# Recognition of a bacterial mRNA interferase by an antibody Fv

A surface that mixes opposite charges with exposed nonpolar groups is difficult to complement, because a side chain attracted to one residue may be repelled by its neighbour. The site on this bacterial mRNA interferase posed that problem: a helix bearing both acidic and basic residues lay beside a loop and strand presenting prolines and a phenylalanine.

Target sequence: MVVRGEVWLVALDPTLGSEIQKTRPCVVISPPEMHDHLRTVIVAPMTSTGRPAPFRVPVTFKRKHGLILMDQIRAVDKTRLVKKEGSVTDNTLLDSLRTLQEVFAE

Starting Fv: VH: QVQLVQSGAEVKKPGASVKVSCKAFGYTFTSYYIHWVRQAPGQGLEWVGWILPDGGWTRYAQKFQGRVTMTRDTSISTAYMELSRLRSDDTAVYYCARQLSKFPRGPLDYWGQGTMVTVSS VL: DIQMTQSPSSVSASVGDRVTIACQASQSVYSDLNWYQQRPGKAPQLLIYKASNLQSGVPSRFSGSGSGTDFTLTINSLQPEDFATYYCQQTGLFRSTFGGGTKLEIK

Structure prediction before any mutation:
Amino acid sequence: MVVRGEVWLVALDPTLGSEIQKTRPCVVISPPEMHDHLRTVIVAPMTSTGRPAPFRVPVTFKRKHGLILMDQIRAVDKTRLVKKEGSVTDNTLLDSLRTLQEVFAE
Amino acid sequence: QVQLVQSGAEVKKPGASVKVSCKAFGYTFTSYYIHWVRQAPGQGLEWVGWILPDGGWTRYAQKFQGRVTMTRDTSISTAYMELSRLRSDDTAVYYCARQLSKFPRGPLDYWGQGTMVTVSS
Amino acid sequence: DIQMTQSPSSVSASVGDRVTIACQASQSVYSDLNWYQQRPGKAPQLLIYKASNLQSGVPSRFSGSGSGTDFTLTINSLQPEDFATYYCQQTGLFRSTFGGGTKLEIK
Repeated sequence: MVVRGEVWLVALDPTLGSEIQKTRPCVVISPPEMHDHLRTVIVAPMTSTGRPAPFRVPVTFKRKHGLILMDQIRAVDKTRLVKKEGSVTDNTLLDSLRTLQEVFAE
Repeated sequence: QVQLVQSGAEVKKPGASVKVSCKAFGYTFTSYYIHWVRQAPGQGLEWVGWILPDGGWTRYAQKFQGRVTMTRDTSISTAYMELSRLRSDDTAVYYCARQLSKFPRGPLDYWGQGTMVTVSS
Repeated sequence: DIQMTQSPSSVSASVGDRVTIACQASQSVYSDLNWYQQRPGKAPQLLIYKASNLQSGVPSRFSGSGSGTDFTLTINSLQPEDFATYYCQQTGLFRSTFGGGTKLEIK
């Protein structure tokens, strides 16, 4: 079962022939009600190398500093979730969800 | 340490524009939001807007939308606020202030000394 | 826009008194509420951030509390240097608003 706030390694690209599959850490932001009934989850990628922006949430995960990219949320098939790496703090999850609300506010 | 140094006082006539500078010292200028806050004589603090120097993102209070422009020059670690079509009620001290971290929603931990802008006929 | 209402607008108090200043937001700001002190002729200085966190170098007689819409700044055992104007501020990603200020005067 996938839970909101969990961090997973997500396979972002389909592999073709000899291509190496790339994975990125992503935080699950969709609510469990969607997960129970859909084949997809909504995730936000994490990076250590991105540029700051108002819609990017600072995060420390496994002692590494980075950004959650709220501008790059996407729906992915659950089969793309390769490995669970842990969870962000409740405060970081709240910051992420609030950022989406503020970005989409009228 | 961290210091914000603003340009000197300005006296302007109604209808003119003013451009106030804010030079940053002692930290990585591009990584921290710069806010502008003004204070009319005897009045409270009023938020004008912010700029993130990395990328030049800006946001202005609705009251100032269309009259204020915030810019920066990253090569000299300086932020600017330009206010146009000045009127007498724009007379105020204008402060720049740094947002405490590159985290969203942080407080203003370091303030410039303020720049008095006087608008009179 | 989120409106910030401070009360009282002024208060008279003596050295050694305990003073409480209130700040109310028109909608929830969670814990994103800051407090500033401004002495006459000076720029504001940060006292409290995220409702209750004391900024480095600020004396422990200052404290903040609250979440959501209702916030309080408390000064225990006033000192002569505490007579100043105090402002609350809400911070969002795209907008910020200050309260109207509370002037703390010597009795």

All structures and binding outcomes described here were computational estimates, and none was measured. Numbering is sequential along each chain; antibody residues carry the prefix VH or VL, and the rest belong to the target.

In the starting model, VH Trp50, VH Leu52, VH Trp57 and VH Pro104 covered the target segment from Pro52 to Pro58, and VH Asp54 paired with Arg51. Along the helix, VH Arg105 formed salt bridges with Asp95 and Glu102, VL Asp32 paired with Arg98, and VL Tyr30 lay against Leu94 and Arg98. VL Leu93 and VL Phe94 spanned loop and helix.

1. With VL Gly92Arg, predicted affinity fell below that of the starting design. The glycine, in CDR-L3, had only grazed Glu102. An arginine might have paired with that carboxylate, but the variant could not be placed reliably on the target. Crowding or the loss of glycine's backbone freedom may have been responsible, and glycine was retained.

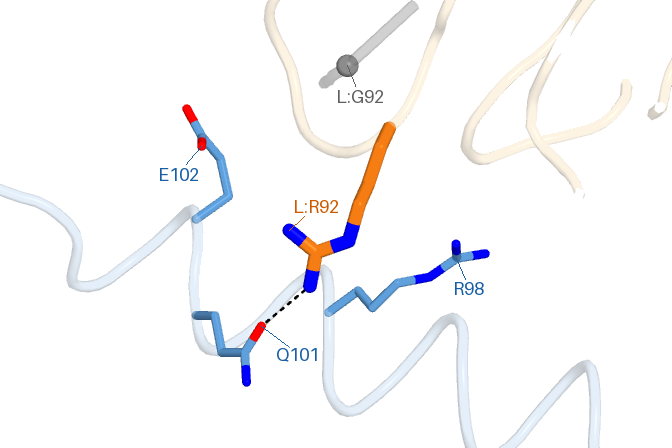
VL Gly92Arg is shown near target Arg98, Gln101 and Glu102, with the old side chain gray, the new one orange and the target residues blue. Throughout, dashed lines are the polar contacts of just the one model drawn; only those that persist from model to model count as bonds in the text.

2. The pair VH Tyr33Val/Arg105His made the modelled interface deteriorate sharply. The CDR-H1 tyrosine had brushed Ala53 and Pro54, while the CDR-H3 arginine had bridged Asp95 and Glu102, lying against Arg98 despite their like charges. A shorter, mostly neutral histidine would be unlikely to preserve those bridges. No dependable binding geometry emerged, however, and the cost could not be divided between the substitutions. Both were discarded.

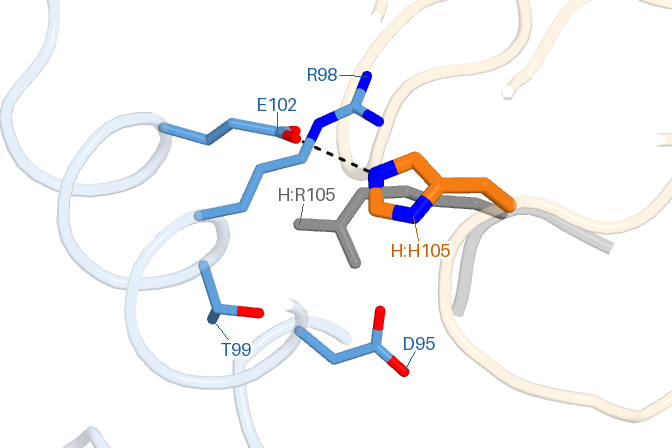
VH Arg105His is shown with target Asp95, Arg98, Thr99 and Glu102.

3. VH Lys102Arg/VL Phe94Tyr left predicted affinity about where it was. The CDR-H3 lysine had made marginal contact with Pro58, and the arginine found no consistent partner. In CDR-L3, tyrosine preserved the phenylalanine's packing against Pro54 and Glu102, though not Val103. Conserving the charge and the ring apparently sufficed, but the starting design remained the best so far.

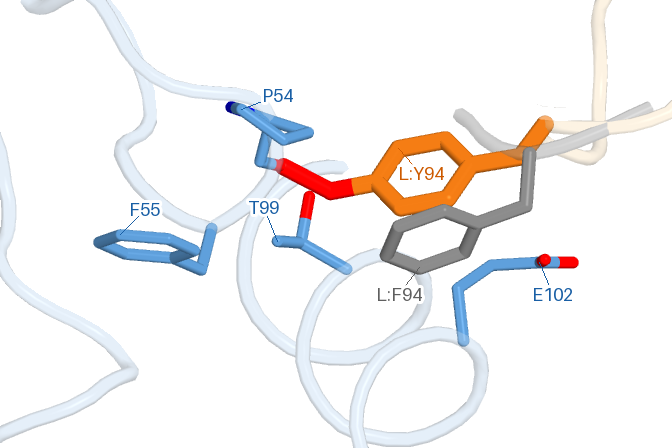
VL Phe94Tyr is shown with target Pro54, Phe55, Thr99 and Glu102, the old binder superimposed on the new pose.

4. For VH Arg105Asp/VL Leu93Lys, the modelled interface held roughly level. The aspartate gave up the arginine's bridges and sat near the like-charged Asp95, but formed its own salt bridge with Arg98. The CDR-L3 lysine still lay against Glu102, without the leucine's backbone hydrogen bond to it or packing against Pro54 and Thr99. Elsewhere, VH Trp57 met Ala53, VH Phe103 met Val57, and VH Arg59 hydrogen-bonded to the Glu102 backbone, while VH Pro104 lost Pro58 and VL Phe94 lost Val103. Gains and losses seemed to balance, and the pair was not adopted.

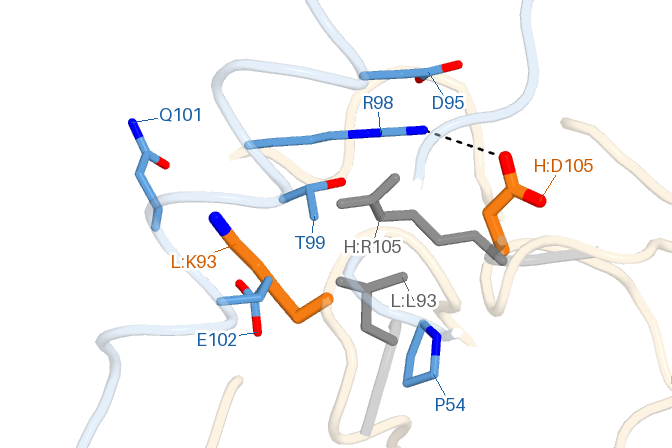
VH Arg105Asp/VL Leu93Lys is shown with target Pro54, Asp95, Arg98, Thr99, Gln101 and Glu102.

5. VH Arg105Tyr, made alone, caused predicted affinity to fall. Tyrosine offered a broad surface that could in principle rest on Arg98, but no positive charge for Asp95 or Glu102. The variant's placement was uncertain, so the loss of ion pairing was only a likely explanation. Arginine stayed.

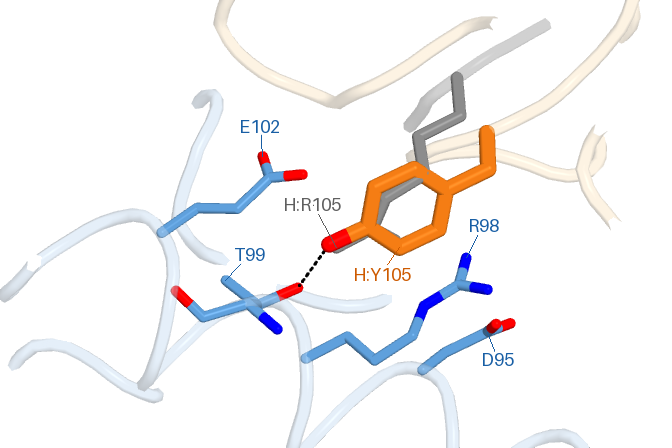
VH Arg105Tyr is shown beside target Asp95, Arg98, Thr99 and Glu102.

6. On introducing VH Trp50Phe/Arg105Gln, the modelled interface deteriorated severely. The CDR-H2 tryptophan had rested against Pro54, a favourable pairing of aromatic and proline rings. Phenylalanine offered a smaller face, and glutamine could form hydrogen bonds but not the arginine's salt bridges. With no trustworthy model of the complex, either change could have contributed, and neither was kept.

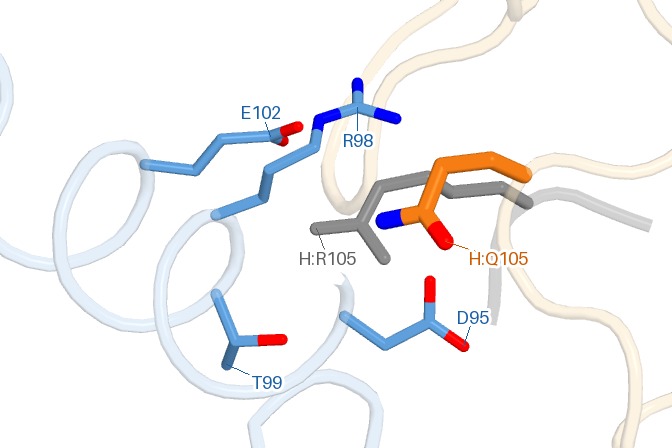
VH Arg105Gln is shown among target Asp95, Arg98, Thr99 and Glu102.

7. VH Pro53Ile/VL Arg95Lys raised predicted affinity and became the best design so far. Neither proline nor isoleucine at the CDR-H2 position engaged the target consistently. In CDR-L3, the arginine had lacked a stable partner and the lysine only just reached Glu106. These contacts did not explain the gain, and neither substitution could be credited alone. Both were carried forward.

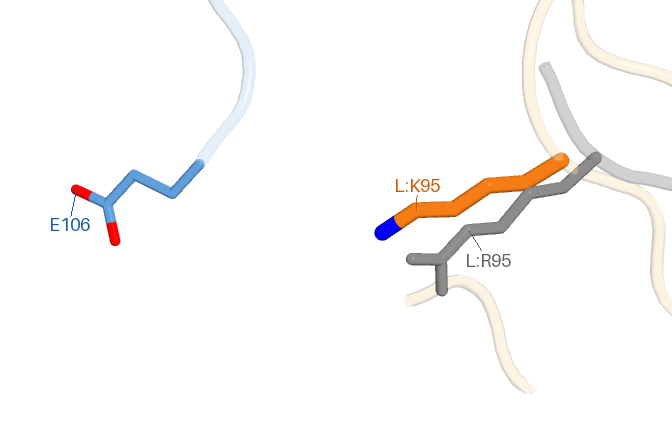
VL Arg95Lys is shown with target Glu106.

8. Adding VH Trp57Phe made little difference to predicted affinity. In the best design so far, this CDR-H2 tryptophan lay against Phe55. The smaller ring merely skimmed that residue, while VH Asp54 gained packing against Arg51. The full indole therefore seemed dispensable, although the substitution was not taken up.

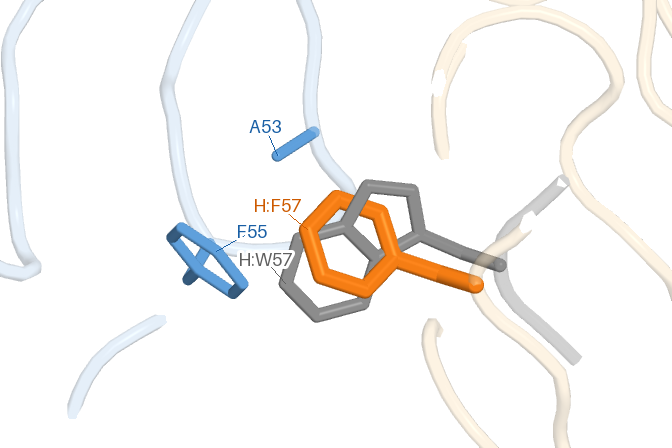
VH Trp57Phe is shown near target Ala53 and Phe55.

9. VL Asp32Asn brought a steep fall in predicted affinity. The CDR-L1 aspartate had formed a salt bridge with Arg98, and the variant yielded no convincing bound arrangement. Because asparagine has nearly the same size and shape but no charge, the comparison pointed to the ion pair as an important support of the interface. Aspartate was retained.

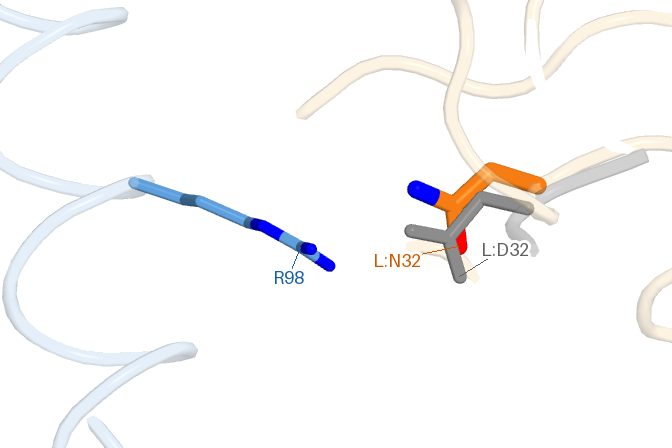
VL Asp32Asn is shown with target Arg98.

10. With VH Gly55Ala/VL Phe94Asp, the modelled interface deteriorated greatly. The CDR-H2 glycine had scarcely met Arg51, whereas the phenylalanine had nestled against Pro54, Glu102 and Val103. Aspartate would remove that nonpolar cover and put a negative charge near Glu102. This was a plausible cause, but the complex was poorly defined and a contribution from alanine could not be excluded. The pair was dropped.

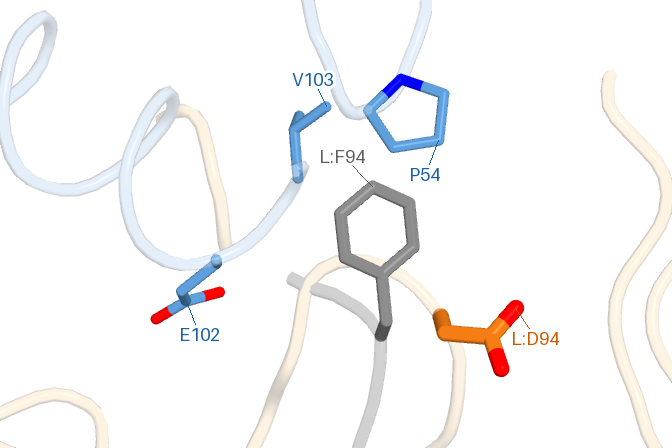
VL Phe94Asp is shown with target Pro54, Glu102 and Val103.

11. VH Arg105His/VL Leu93Glu sent predicted affinity far below that of the best design so far. In that design, the arginine paired with Glu102, hydrogen-bonded to Thr99 and lay along Arg98. The leucine contacted Pro54, Thr99 and Glu102, with a backbone hydrogen bond to the last. No reliable geometry was obtained, but removing a cation and adding an anion near Glu102 would be expected to be unfavourable. Neither substitution was kept.

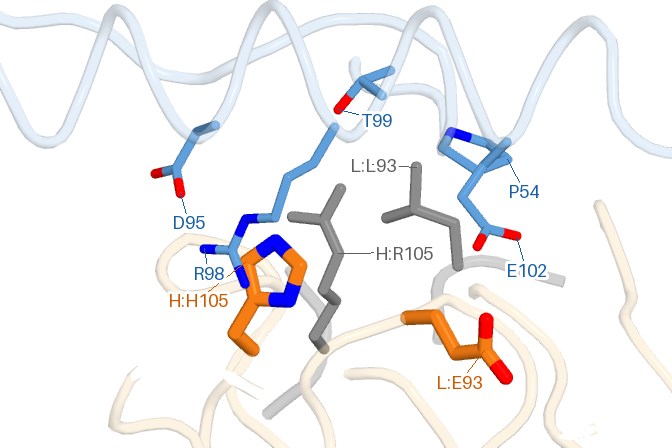
VH Arg105His/VL Leu93Glu is shown with target Pro54, Asp95, Arg98, Thr99 and Glu102.

12. After VH Trp57Tyr, predicted affinity was essentially unchanged. Tyrosine replaced the tryptophan's packing against Phe55 with glancing contacts to Pro54 and Phe55, and VH Arg105 lost its hydrogen bond to Thr99. Together with variant 8, this suggested a position tolerant of different aromatic rings. Tryptophan remained in place.

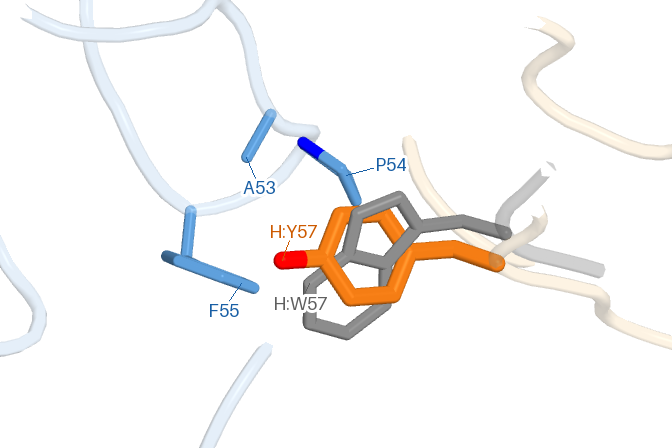
VH Trp57Tyr is shown beside target Ala53, Pro54 and Phe55.

13. The single substitution VH Arg105Asn produced a large deterioration in the modelled interface and was rejected. Short and neutral, asparagine probably could not replace the arginine's contacts with Arg98, Thr99 and Glu102, although its own position was unresolved. Every variant with a largely uncharged residue here had lost ground, whereas the one containing aspartate had not. The ability to form a salt bridge with the helix may have been the common requirement.

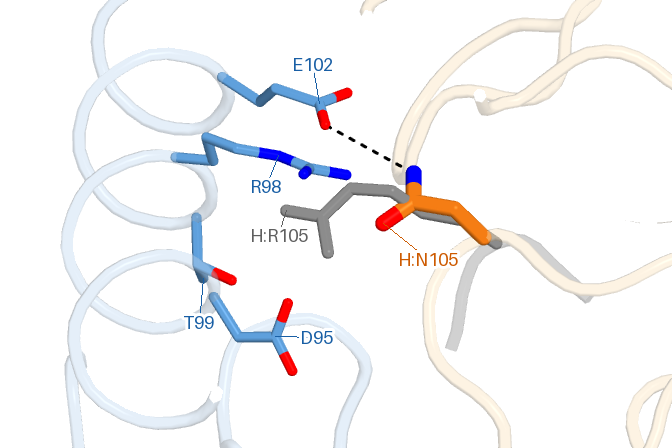
VH Arg105Asn is shown with target Asp95, Arg98, Thr99 and Glu102.

14. With VH Pro104Arg, the modelled interface improved, giving a new best design so far. The CDR-H3 proline had simply rested against Pro58. Arginine kept that contact, hydrogen-bonded to Thr99 and to the backbones of Pro54 and Arg56, and both packed and formed a salt bridge with Asp95. Its long chain and guanidinium donors apparently suited a position within reach of loop, strand and helix. Meanwhile, VH Arg105 exchanged its Thr99 hydrogen bond for a bridge to Asp95, VH Leu52 settled against Pro54, and VL Lys95 hydrogen-bonded to the Glu106 backbone.

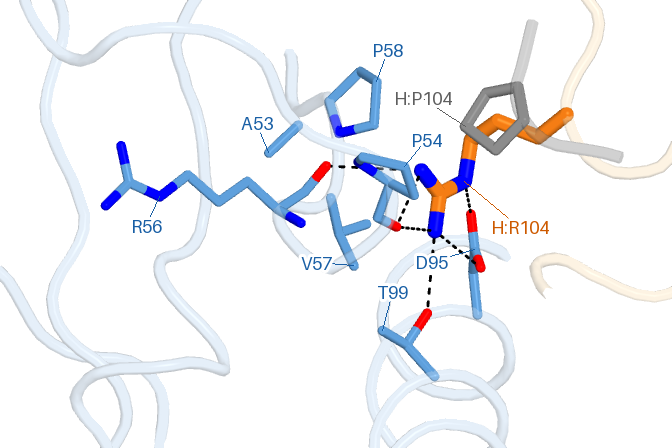
VH Pro104Arg is shown with target Ala53, Pro54, Arg56, Val57, Pro58, Asp95 and Thr99.

15. When VH Gly55Ile was added, predicted affinity fell. Like glycine, isoleucine made only faint contact with Arg51. VH Arg104 lost its hydrogen bond to the Arg56 backbone and VH Leu52 left Pro54, although VH Trp57 gained contact with Ala53, VL Leu93 with Pro54, and VH Arg105 with Thr99. The branched residue may have strained CDR-H2, but these mixed changes gave no clear explanation. Glycine was kept.

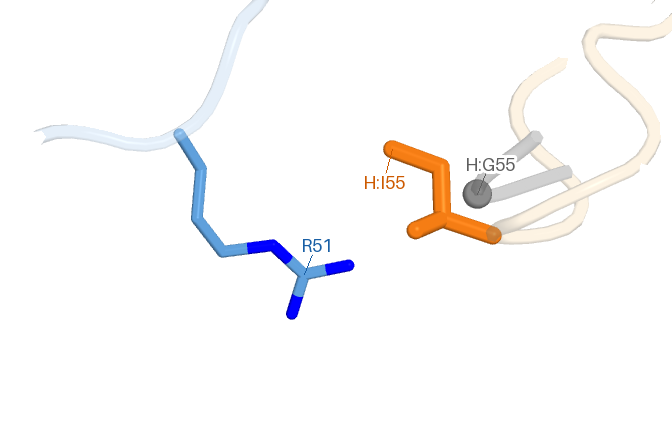
VH Gly55Ile is shown near target Arg51.

The best design overall was variant 14, which carried VH Pro53Ile/VH Pro104Arg/VL Arg95Lys. Its predicted affinity was far above that of the start, and its interface was modelled with moderate confidence.

Final Fv: VH: QVQLVQSGAEVKKPGASVKVSCKAFGYTFTSYYIHWVRQAPGQGLEWVGWILIDGGWTRYAQKFQGRVTMTRDTSISTAYMELSRLRSDDTAVYYCARQLSKFRRGPLDYWGQGTMVTVSS VL: DIQMTQSPSSVSASVGDRVTIACQASQSVYSDLNWYQQRPGKAPQLLIYKASNLQSGVPSRFSGSGSGTDFTLTINSLQPEDFATYYCQQTGLFKSTFGGGTKLEIK

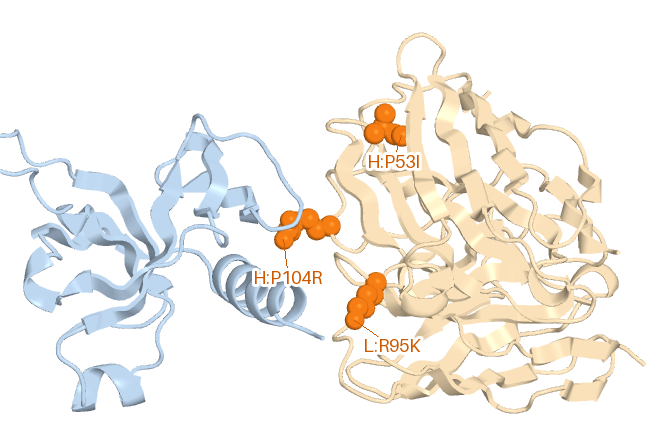
The whole final complex is shown with the target pale blue, the binder pale orange and the side chains that differ from the start as orange spheres.

For this target, the predictions favoured charges matched individually to the helix: VH Arg104 linking Asp95 and Thr99 to the adjacent loop and strand, VH Arg105 bridging Asp95 and Glu102, and VL Asp32 facing Arg98. Aromatic and aliphatic residues supplied the surrounding packing, with VH Trp50, VH Leu52 and VL Phe94 around Pro54, VL Tyr30 and VL Leu93 along the helix, and tryptophan, phenylalanine or tyrosine at VH position 57 beside Phe55. VH Ile53 and VL Lys95 were favoured as a pair, for reasons that remained unclear. The predictions argued against neutral replacements for VL Asp32 or VH Arg105, against bulky replacements for VL Gly92 or VH Gly55, and, on the evidence of paired substitutions only, against acidic residues at VL positions 93 and 94 beside Glu102.